# Side-chain changes in a minibinder against a Burkholderia death-on-curing toxin

A phenylalanine sits on one helix of the target site, its aromatic ring close to acidic loop residues and a stretch of small side chains. It belongs to a Burkholderia toxin of the death-on-curing family, part of a type II toxin-antitoxin system. The binder is a helical miniprotein of 94 residues. Every structure and every judgment of binding here comes from computation, not from measurement.

Target sequence: MLDLDYVITIHDEIIRDFGGLGGFAHAGRGGVEAALHRVENHAHYAGLDDVFGIAATYAVAIARGHVFNDANKRTGLTCALTYMERTTHCRS

Starting binder sequence: PKTPSEEIAEALAPLKEALASGRVASREDRERADRVLAKYLPRILRGRRIKRFLRKAAESELLRERPGEPDESFGQRLLLAGLEAGAKVLKAEE

Co-folded model of the target and the binder:
């Protein structure tokens, strides 16, 4: 599972570099945490338990979860690719 | 011999076709894409390349919302948009 603080760091860097309204949406930090906790179970039950499938599930959980004020799609995408890189790198 | 951007584009093509047809990508196509990407993700996600990657991803047609699209399909399209953007960053260096 991706680390909550790392996801927040990715989001903060995107806001710093590209602008936008930083910070969490109304559900706060707990909204991000809840979205991350559900990912691998949902991917498993949907039959998407390969690395790409789990990564895509991370992407949509963040992008559609409205967990940040801005940059939800870019944060979700970057987190998904980071998950793939970390998981794939460990296997190489 | 294929360039990195060409190799990525070839691995992504079947996934794009499935998603354009309203389907999710098959497991076999996802696993093949994963193997190809294992070589190139470290290069895409490091240093100045990540900023170029994010700019190109923002331009992708794959990021457009589609009315009523299921989460599974949208998540895979987002990931494809990023991987295509990564391929474009690598192509610019070739």
């Amino acid at each position: 599972m991706l680390d909550l603080d790392y996801v927040i760091t990715i989001h903060d860097e995107i806001i710093r570099d590209f602008g936008g309204l930083g910070g969490f949406a109304h559900a706060g930090r707990g909204g991000v945490e809840a979205a991350l906790h559900r990912v691998e179970n949902h991917a498993h039950y949907a039959g998407l338990d390969d690395v790409f499938g789990i990564a895509a599930t991370y992407a949509v959980a963040i992008a559609r979860g409205h967990v940040f004020n801005d940059a939800n799609k870019r944060t979700g995408l970057t987190c998904a690719l980071t998950y793939m890189e970390r998981t794939t790198h460990c296997r190489s | 011999p294929k360039t990195p951007s060409e190799e990525i584009a070839e691995a992504l093509a079947p996934l794009k076709e499935a998603l354009a047809s309203g389907r999710v990508a098959s497991r076999e196509d996802r696993e093949r894409a994963d193997r190809v990407l294992a070589k190139y993700l470290p290069r895409i996600l490091r240093g100045r390349r990540i900023k170029r990657f994010l700019r190109k991803a923002a331009e992708s047609e794959l990021l457009r919302e589609r009315p009523g699209e299921p989460d599974e399909s949208f998540g895979q399209r987002l990931l494809l948009a990023g991987l295509e953007a990564g391929a474009k960053v690598l192509k610019a260096e070739e």

In the starting model, binder helix 4 lies across the target's F52, A55, A56, A59 and V60, and helix 1 also reaches F52. Helix 2 pairs charges with the target's D49, D50, E85 and R91 and covers its L81 and M84. Helix 3 extends to the target's I14, D17 and F18.

Each trial makes one change to the parent, the best design so far, and is compared with it.

## Trial 1: G to F at position 75

Changing G to F at position 75, in helix 4, sends computed binding sharply down. Glycine has no side chain and only grazes the target's A56, A59 and V60. Phenylalanine presses against target F52, A56 and V60, but binder L78 loses target A59, and binder L79 loses target M84. The ring probably wedges apart helices that need to lie close. Glycine stays.

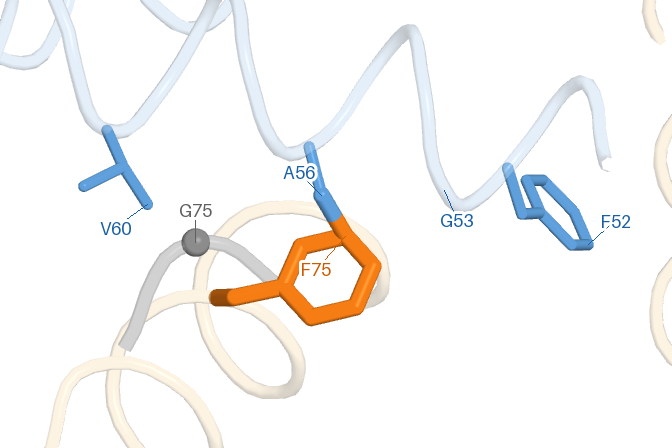
G to F at position 75, with the old residue in gray, the new one in orange and target F52, G53, A56 and V60 in blue. Dashes in these pictures mark polar contacts in a single prediction; a bond that most other predictions lack is treated as absent in the text.

## Trial 2: L to M at position 54

With L to M at position 54, in helix 3, predicted affinity is about the same. Leucine rests against the target's I14, F18 and R74, while methionine keeps only I14 and F18. Binder D34 also loses its hydrogen bond to target T88. Either nonpolar chain seems able to cover this patch, and the parent keeps leucine.

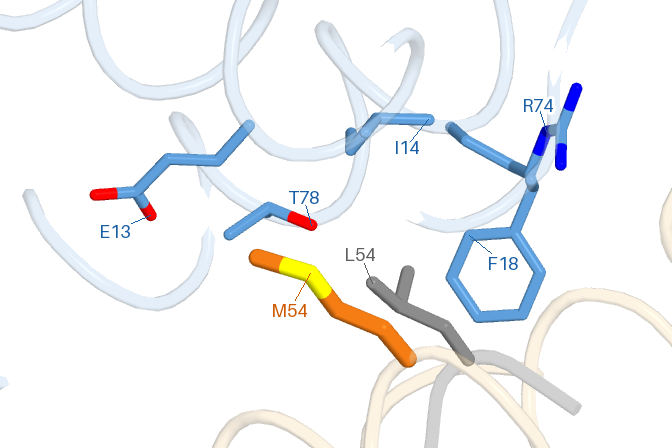
L to M at position 54, beside target I14, F18 and R74.

## Trial 3: G to I at position 75

The variant with G to I at position 75 is expected to be a far weaker binder. The model cannot place it reliably on the target, so there are no new contacts to interpret. Since a branched chain and an aromatic ring both fare badly here, the likely cause is a lack of room opposite the target's A56, A59 and V60. The change is dropped.

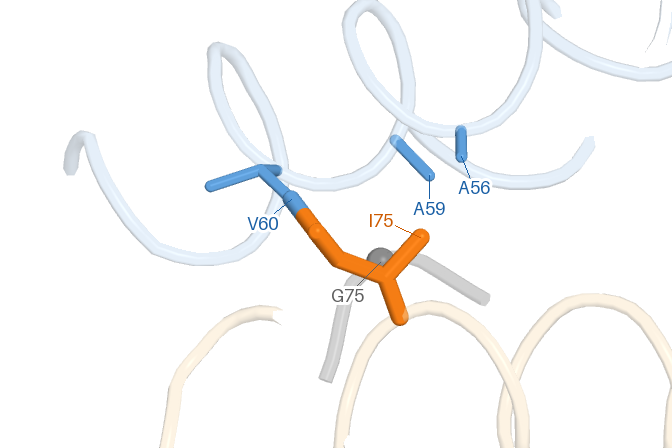
G to I at position 75, with target A56, A59 and V60.

## Trial 4: R to K at position 55

Changing R to K at position 55, in helix 3, leaves computed binding essentially level. Arginine only brushes the target's F18, and lysine makes no consistent contact. The positive charge is preserved and there is little packing to lose, which may explain the tolerance. Arginine remains.

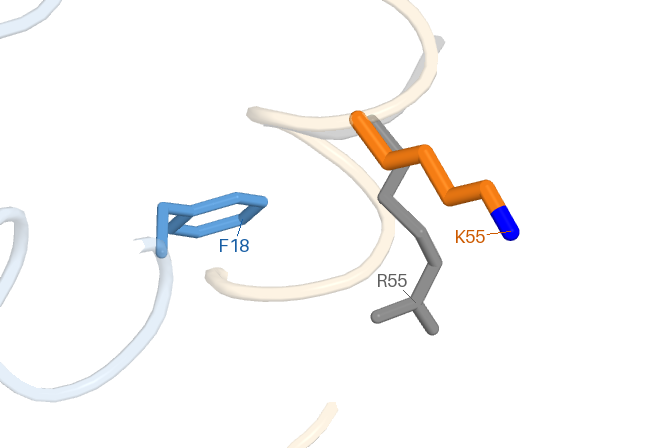
R to K at position 55, near target F18.

## Trial 5: Q to E at position 76

The modelled interface holds steady after Q to E at position 76, in helix 4. Glutamine lies against the target's F52 and A56, whereas the charged glutamate only skims them. Meanwhile binder F74 gains contact with target A63, and binder L78 with target L77. These gains may offset the looser packing, and the parent is unchanged.

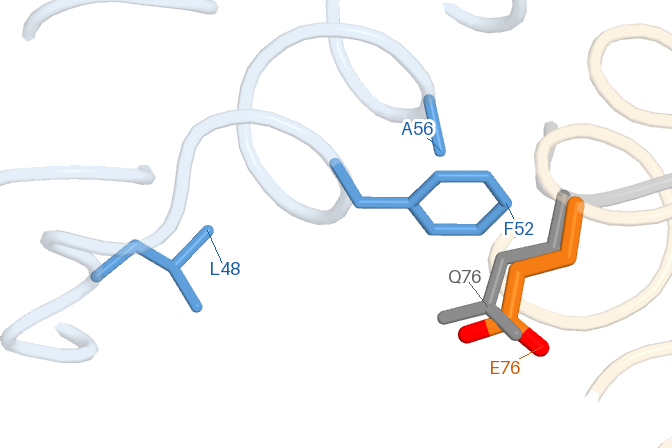
Q to E at position 76, with target L48, F52 and A56.

## Trial 6: L to E at position 78

Predicted affinity hardly moves with L to E at position 78, also in helix 4. Both residues touch the target's A59, glutamate perhaps through the nonpolar stem of its side chain. Binder R27 adds packing against target D49, while binder Q76 and L79 lose target F52 and L81, respectively. The charge is tolerated but is not carried forward.

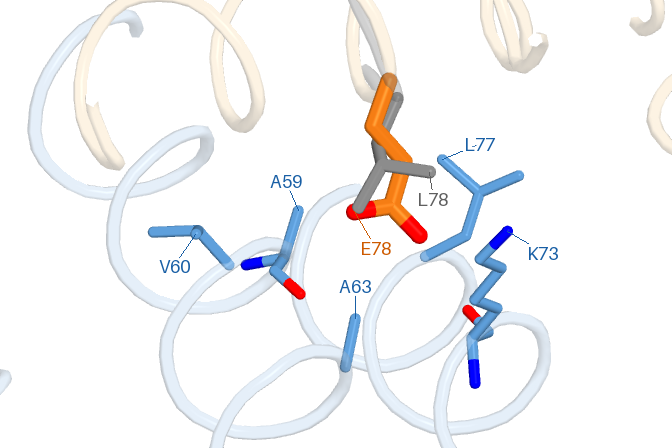
L to E at position 78, among target A59, A63, K73 and L77.

## Trial 7: L to I at position 15

With L to I at position 15, in helix 1, computed binding goes up. Both isomers sit against the target's F52, and the only other difference is that binder Q76 loses contact with that ring. Isoleucine branches closer to the backbone and may fit the space better, but the contacts do not explain the gain. This variant becomes the parent.

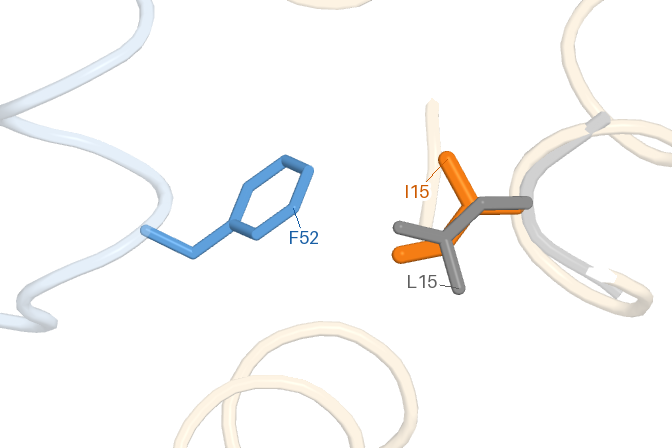
L to I at position 15, beside target F52.

## Trial 8: D to E at position 34

Changing D to E at position 34, in helix 2, makes no clear difference to predicted affinity. Both acids touch the target's V51 and form a salt bridge with its R91. The longer glutamate trades a hydrogen bond to target T88 for simple packing. Elsewhere, binder R46 gains a salt bridge to target E85, and binder R30 loses packing against target D50. The conserved charge pair may matter more than chain length. Aspartate is retained.

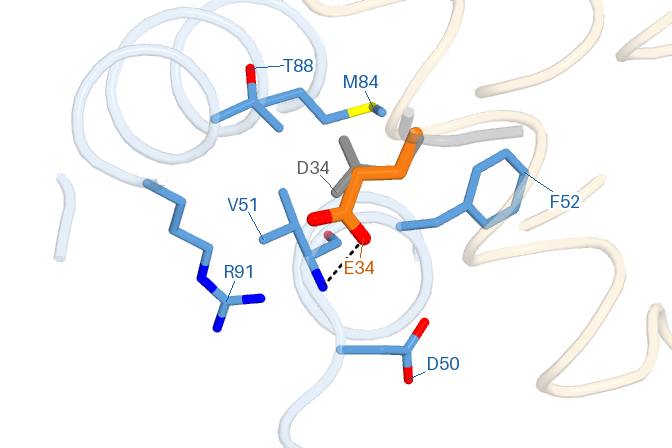
D to E at position 34, with target V51, T88 and R91.

## Trial 9: L to F at position 63

The modelled interface improves with L to F at position 63, in the loop between helices 3 and 4. Leucine contributes a backbone hydrogen bond to the target's K73. Phenylalanine keeps that bond and also lies against target K73 and R74, while binder F74 gains contact with target A63 and K73.

Lysine and arginine carry their charges at the ends of long hydrocarbon stems, which offer a useful surface to a flat ring. That added packing plausibly accounts for the gain, even though binder R30 loses packing against target D50. The change joins I15 in the parent.

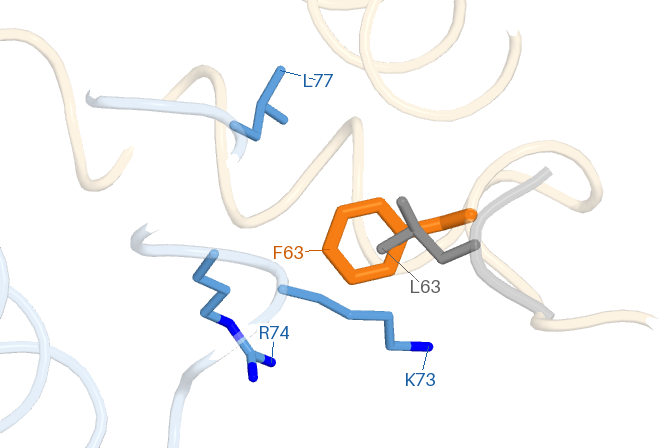
L to F at position 63, with target K73, R74 and L77.

## Trial 10: A to W at position 58

After A to W at position 58, in helix 3, computed binding stays about where it was. Alanine scarcely reaches the target's R74, and tryptophan settles against it. Binder F63 already covers that arginine, so another ring may have little to add. The parent keeps alanine.

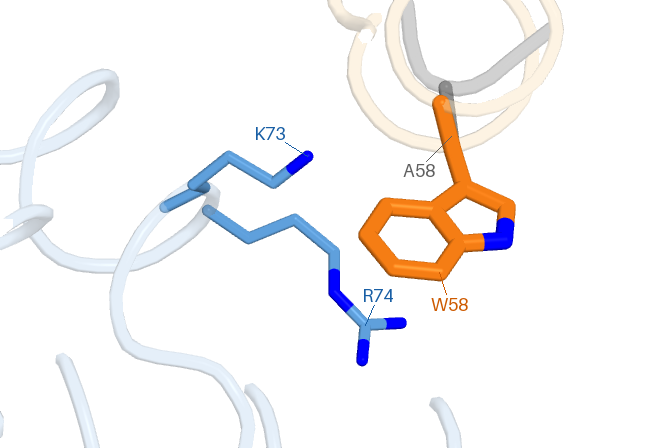
A to W at position 58, near target K73 and R74.

## Trial 11: G to L at position 82

Predicted affinity falls with G to L at position 82, in helix 4. Glycine lies just within reach of the target's L77, and leucine engages both L77 and L81. Binder R30 and L83 also gain packing, against target D50 and F52. However, binder F53 loses target L77 and L81, and binder L54 loses target I14. The new side chain appears to crowd helix 3 off its own patch, and it is not kept.

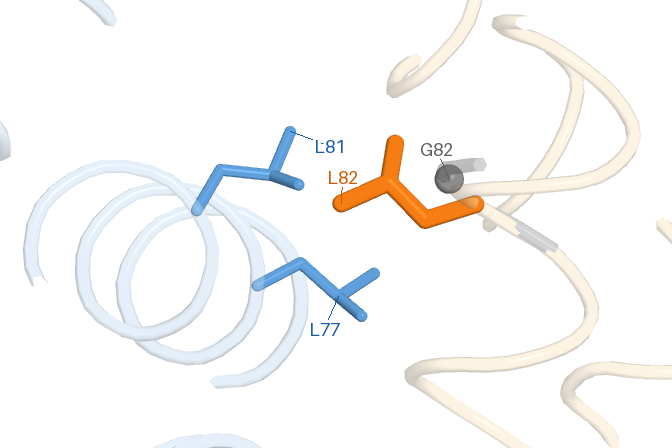
G to L at position 82, opposite target L77 and L81.

## Trial 12: F to L at position 53

The variant with F to L at position 53, in helix 3, is expected to be a stronger binder. Phenylalanine spans the target's L77 and L81, whereas leucine touches only L81. Binder L83 gains target F52, and binder L54 loses target R74. A smaller nonpolar residue may let the neighboring helices settle more comfortably, although the contacts alone do not establish this. The parent now carries I15, L53 and F63.

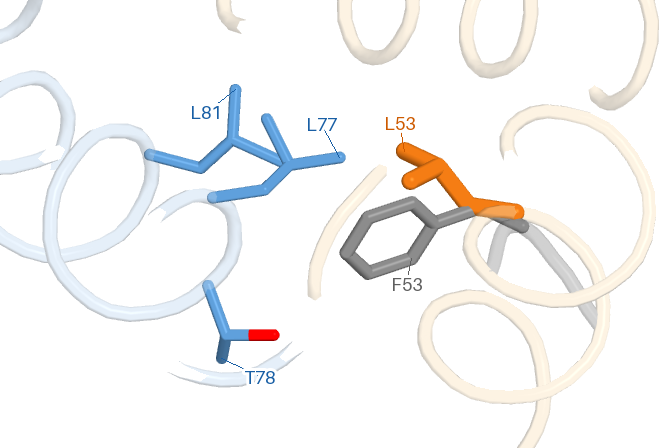
F to L at position 53, with target L77, T78 and L81.

## Trial 13: R to W at position 30

Changing R to W at position 30, in helix 2, makes the modelled interface deteriorate. Arginine lies along the target's D50 and F52 and forms a salt bridge with D50. Tryptophan keeps only F52, and binder I15 and Q76 both lose contact with that ring. Added packing by binder R27 against target D49 does not compensate. The cost probably combines a lost charge pair with crowding around target F52, and arginine stays.

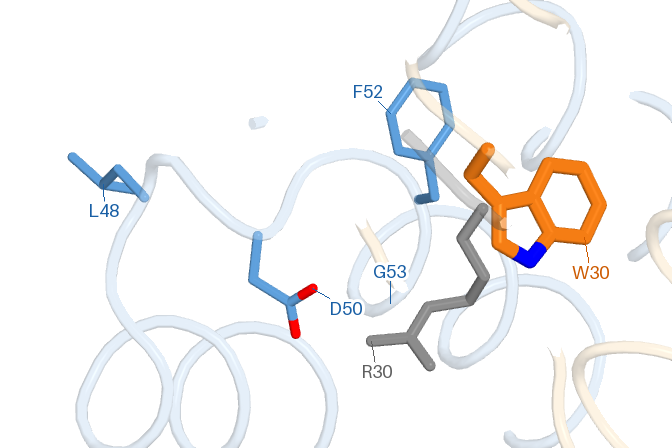
R to W at position 30, beside target L48, D50, F52 and G53.

## Trial 14: D to F at position 71

Computed binding goes down with D to F at position 71, in helix 4. Aspartate touches the target's V60 and forms a salt bridge with its R64. Phenylalanine reaches target H42, T57 and V60 but cannot pair with the arginine. Contacts also shift along helix 3, where binder I50 moves from target T78 to L81, and binder K51 and L53 lose target D17 and L81. The extra nonpolar contact seems a poor exchange, and the change is discarded.

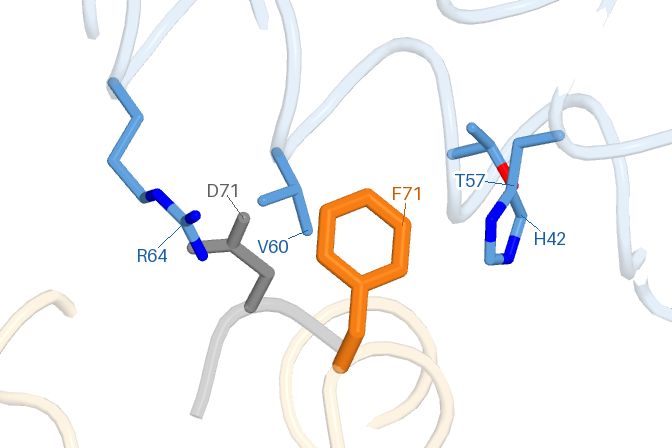
D to F at position 71, with target H42, T57, V60 and R64.

## Trial 15: K to I at position 51

With K to I at position 51, in helix 3, predicted affinity falls. Lysine lies against the target's D17 and F18, while the shorter isoleucine reaches only F18. Although no salt bridge is modelled, a long, positively charged chain probably suits a spot where an acid adjoins an aromatic ring. Lysine remains.

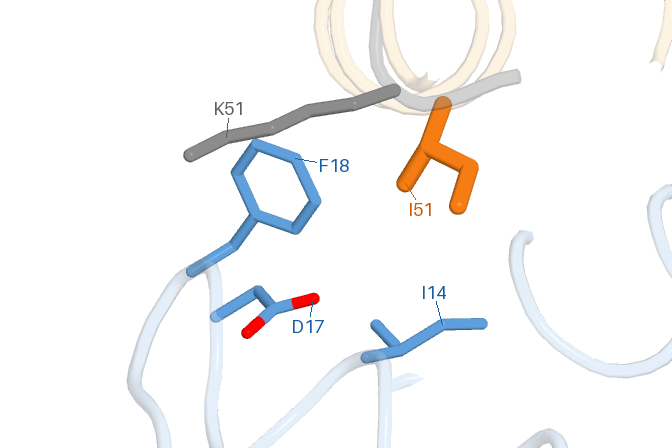
K to I at position 51, near target I14, D17 and F18.

## Trial 16: L to S at position 45

Changing L to S at position 45, in helix 2, has little effect on computed binding. Leucine contacts the target's L81 and E85, and serine instead makes a hydrogen bond to E85. Binder R46 gains packing and a salt bridge with the same glutamate, and binder L54 regains target R74. Polar contacts appear to make up for the lost nonpolar ones, but the parent keeps leucine.

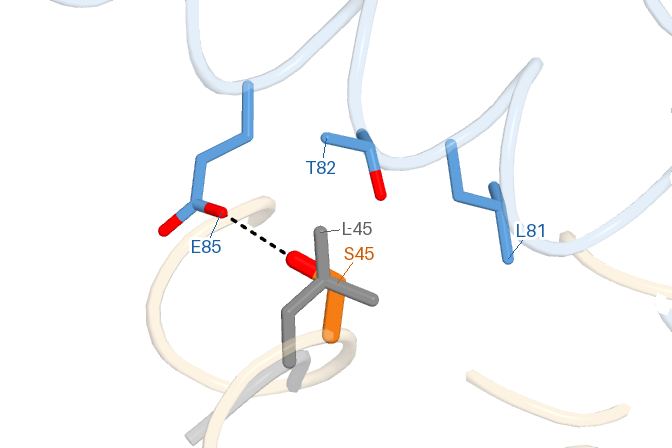
L to S at position 45, with target L81, T82 and E85.

## Trial 17: L to F at position 41

The variant with L to F at position 41, in helix 2, is expected to bind about as well as the parent. Leucine touches the target's M84 and E85, and phenylalanine adds L81. In turn, binder L79 loses target L81, and binder A38 loses target T88. The larger residue seems merely to redistribute packing and is not adopted.

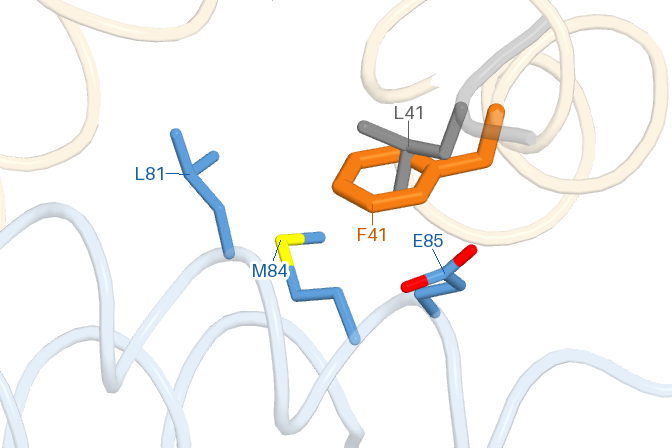
L to F at position 41, beside target L81, M84 and E85.

## Trial 18: F to H at position 74

The modelled interface deteriorates after F to H at position 74, in helix 4. Phenylalanine rests against the target's R64 and K73. Histidine forms a hydrogen bond to target R64 and touches target V60, but gives up K73. Binder I50, K51 and L53 shift as in trial 14. A nonpolar ring against the basic side chains is apparently worth more than the hydrogen bond, and phenylalanine stays.

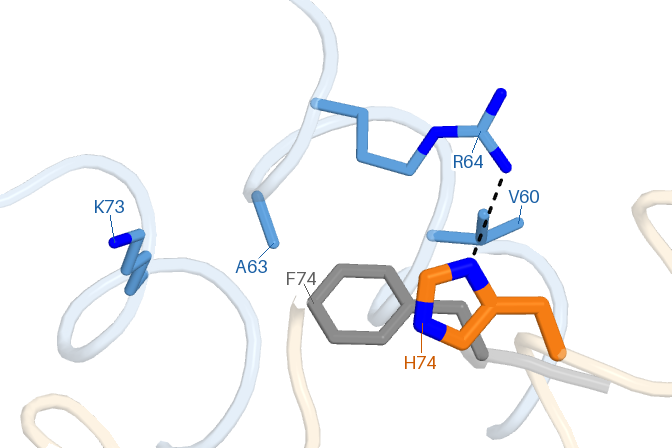
F to H at position 74, among target V60, A63, R64 and K73.

## Trial 19: E to I at position 65

Changing E to I at position 65, in the loop before helix 4, gives what is expected to be a weaker binder. Glutamate forms a salt bridge with the target's R64, while isoleucine can only lean against it. Binder I50, K51 and L53 again lose target T78, D17 and L81, despite some new packing elsewhere. This pattern recurs in trials 14, 18 and 19, suggesting that the partners of target R64 help set the position of the whole binder. Glutamate is retained.

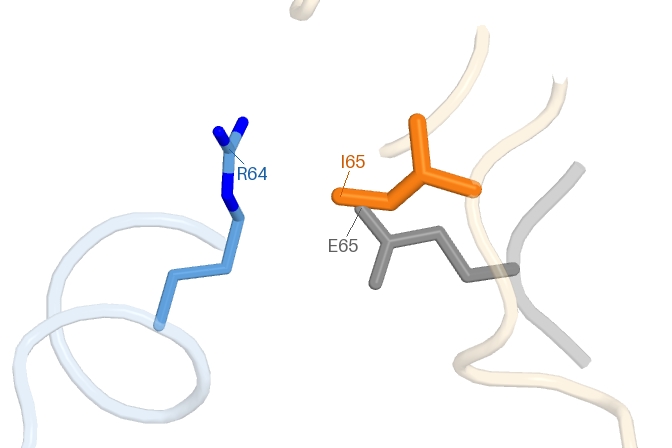
E to I at position 65 beside target R64, with the old binder superimposed on the new pose.

## The resulting design

The best design comes from trial 12 and combines L to I at position 15, F to L at position 53 and L to F at position 63. Its predicted affinity is far above that of the starting binder, and its interface is modelled with confidence.

Final binder sequence: PKTPSEEIAEALAPIKEALASGRVASREDRERADRVLAKYLPRILRGRRIKRLLRKAAESELFRERPGEPDESFGQRLLLAGLEAGAKVLKAEE

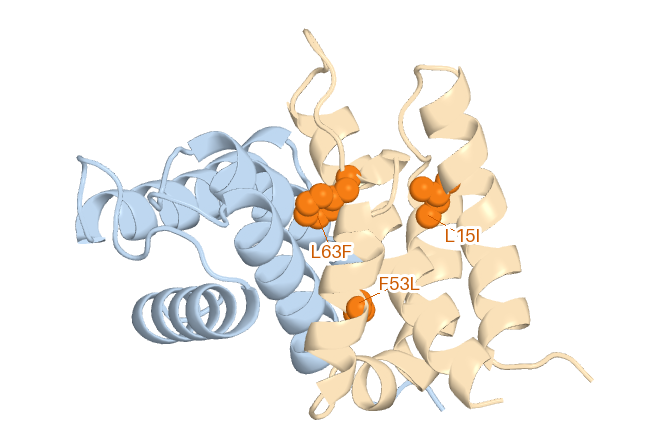
The whole final complex, with the target in pale blue, the binder in pale orange and the side chains that differ from the start as orange spheres.

## What this target wants from a binder

The predictions favor a closely fitted nonpolar center. Binder L79 spans the target's F52, A55, A56, L81 and M84, supported by binder I15, L41 and L83, while binder L54 covers the target's I14 and F18. Isoleucine is favored over leucine at position 15, and leucine over phenylalanine at 53. Glycine is preferred at 82 and especially at 75, where the helices appear to leave little room.

Around this center, the models favor phenylalanine at binder positions 63 and 74, against the target's basic R64, K73 and R74. They also favor complementary charges: binder R30 with target D50, binder E65 and D71 with target R64, and binder K51 near target D17. Binder positions 34, 41, 45, 54, 55, 58, 76 and 78 each tolerate the one alternative tried.

The changes to avoid, according to these predictions, are adding bulk at binder positions 75 and 82, making the ring at 74 more polar, and replacing the charged residues at 30, 51, 65 and 71 with hydrophobic ones.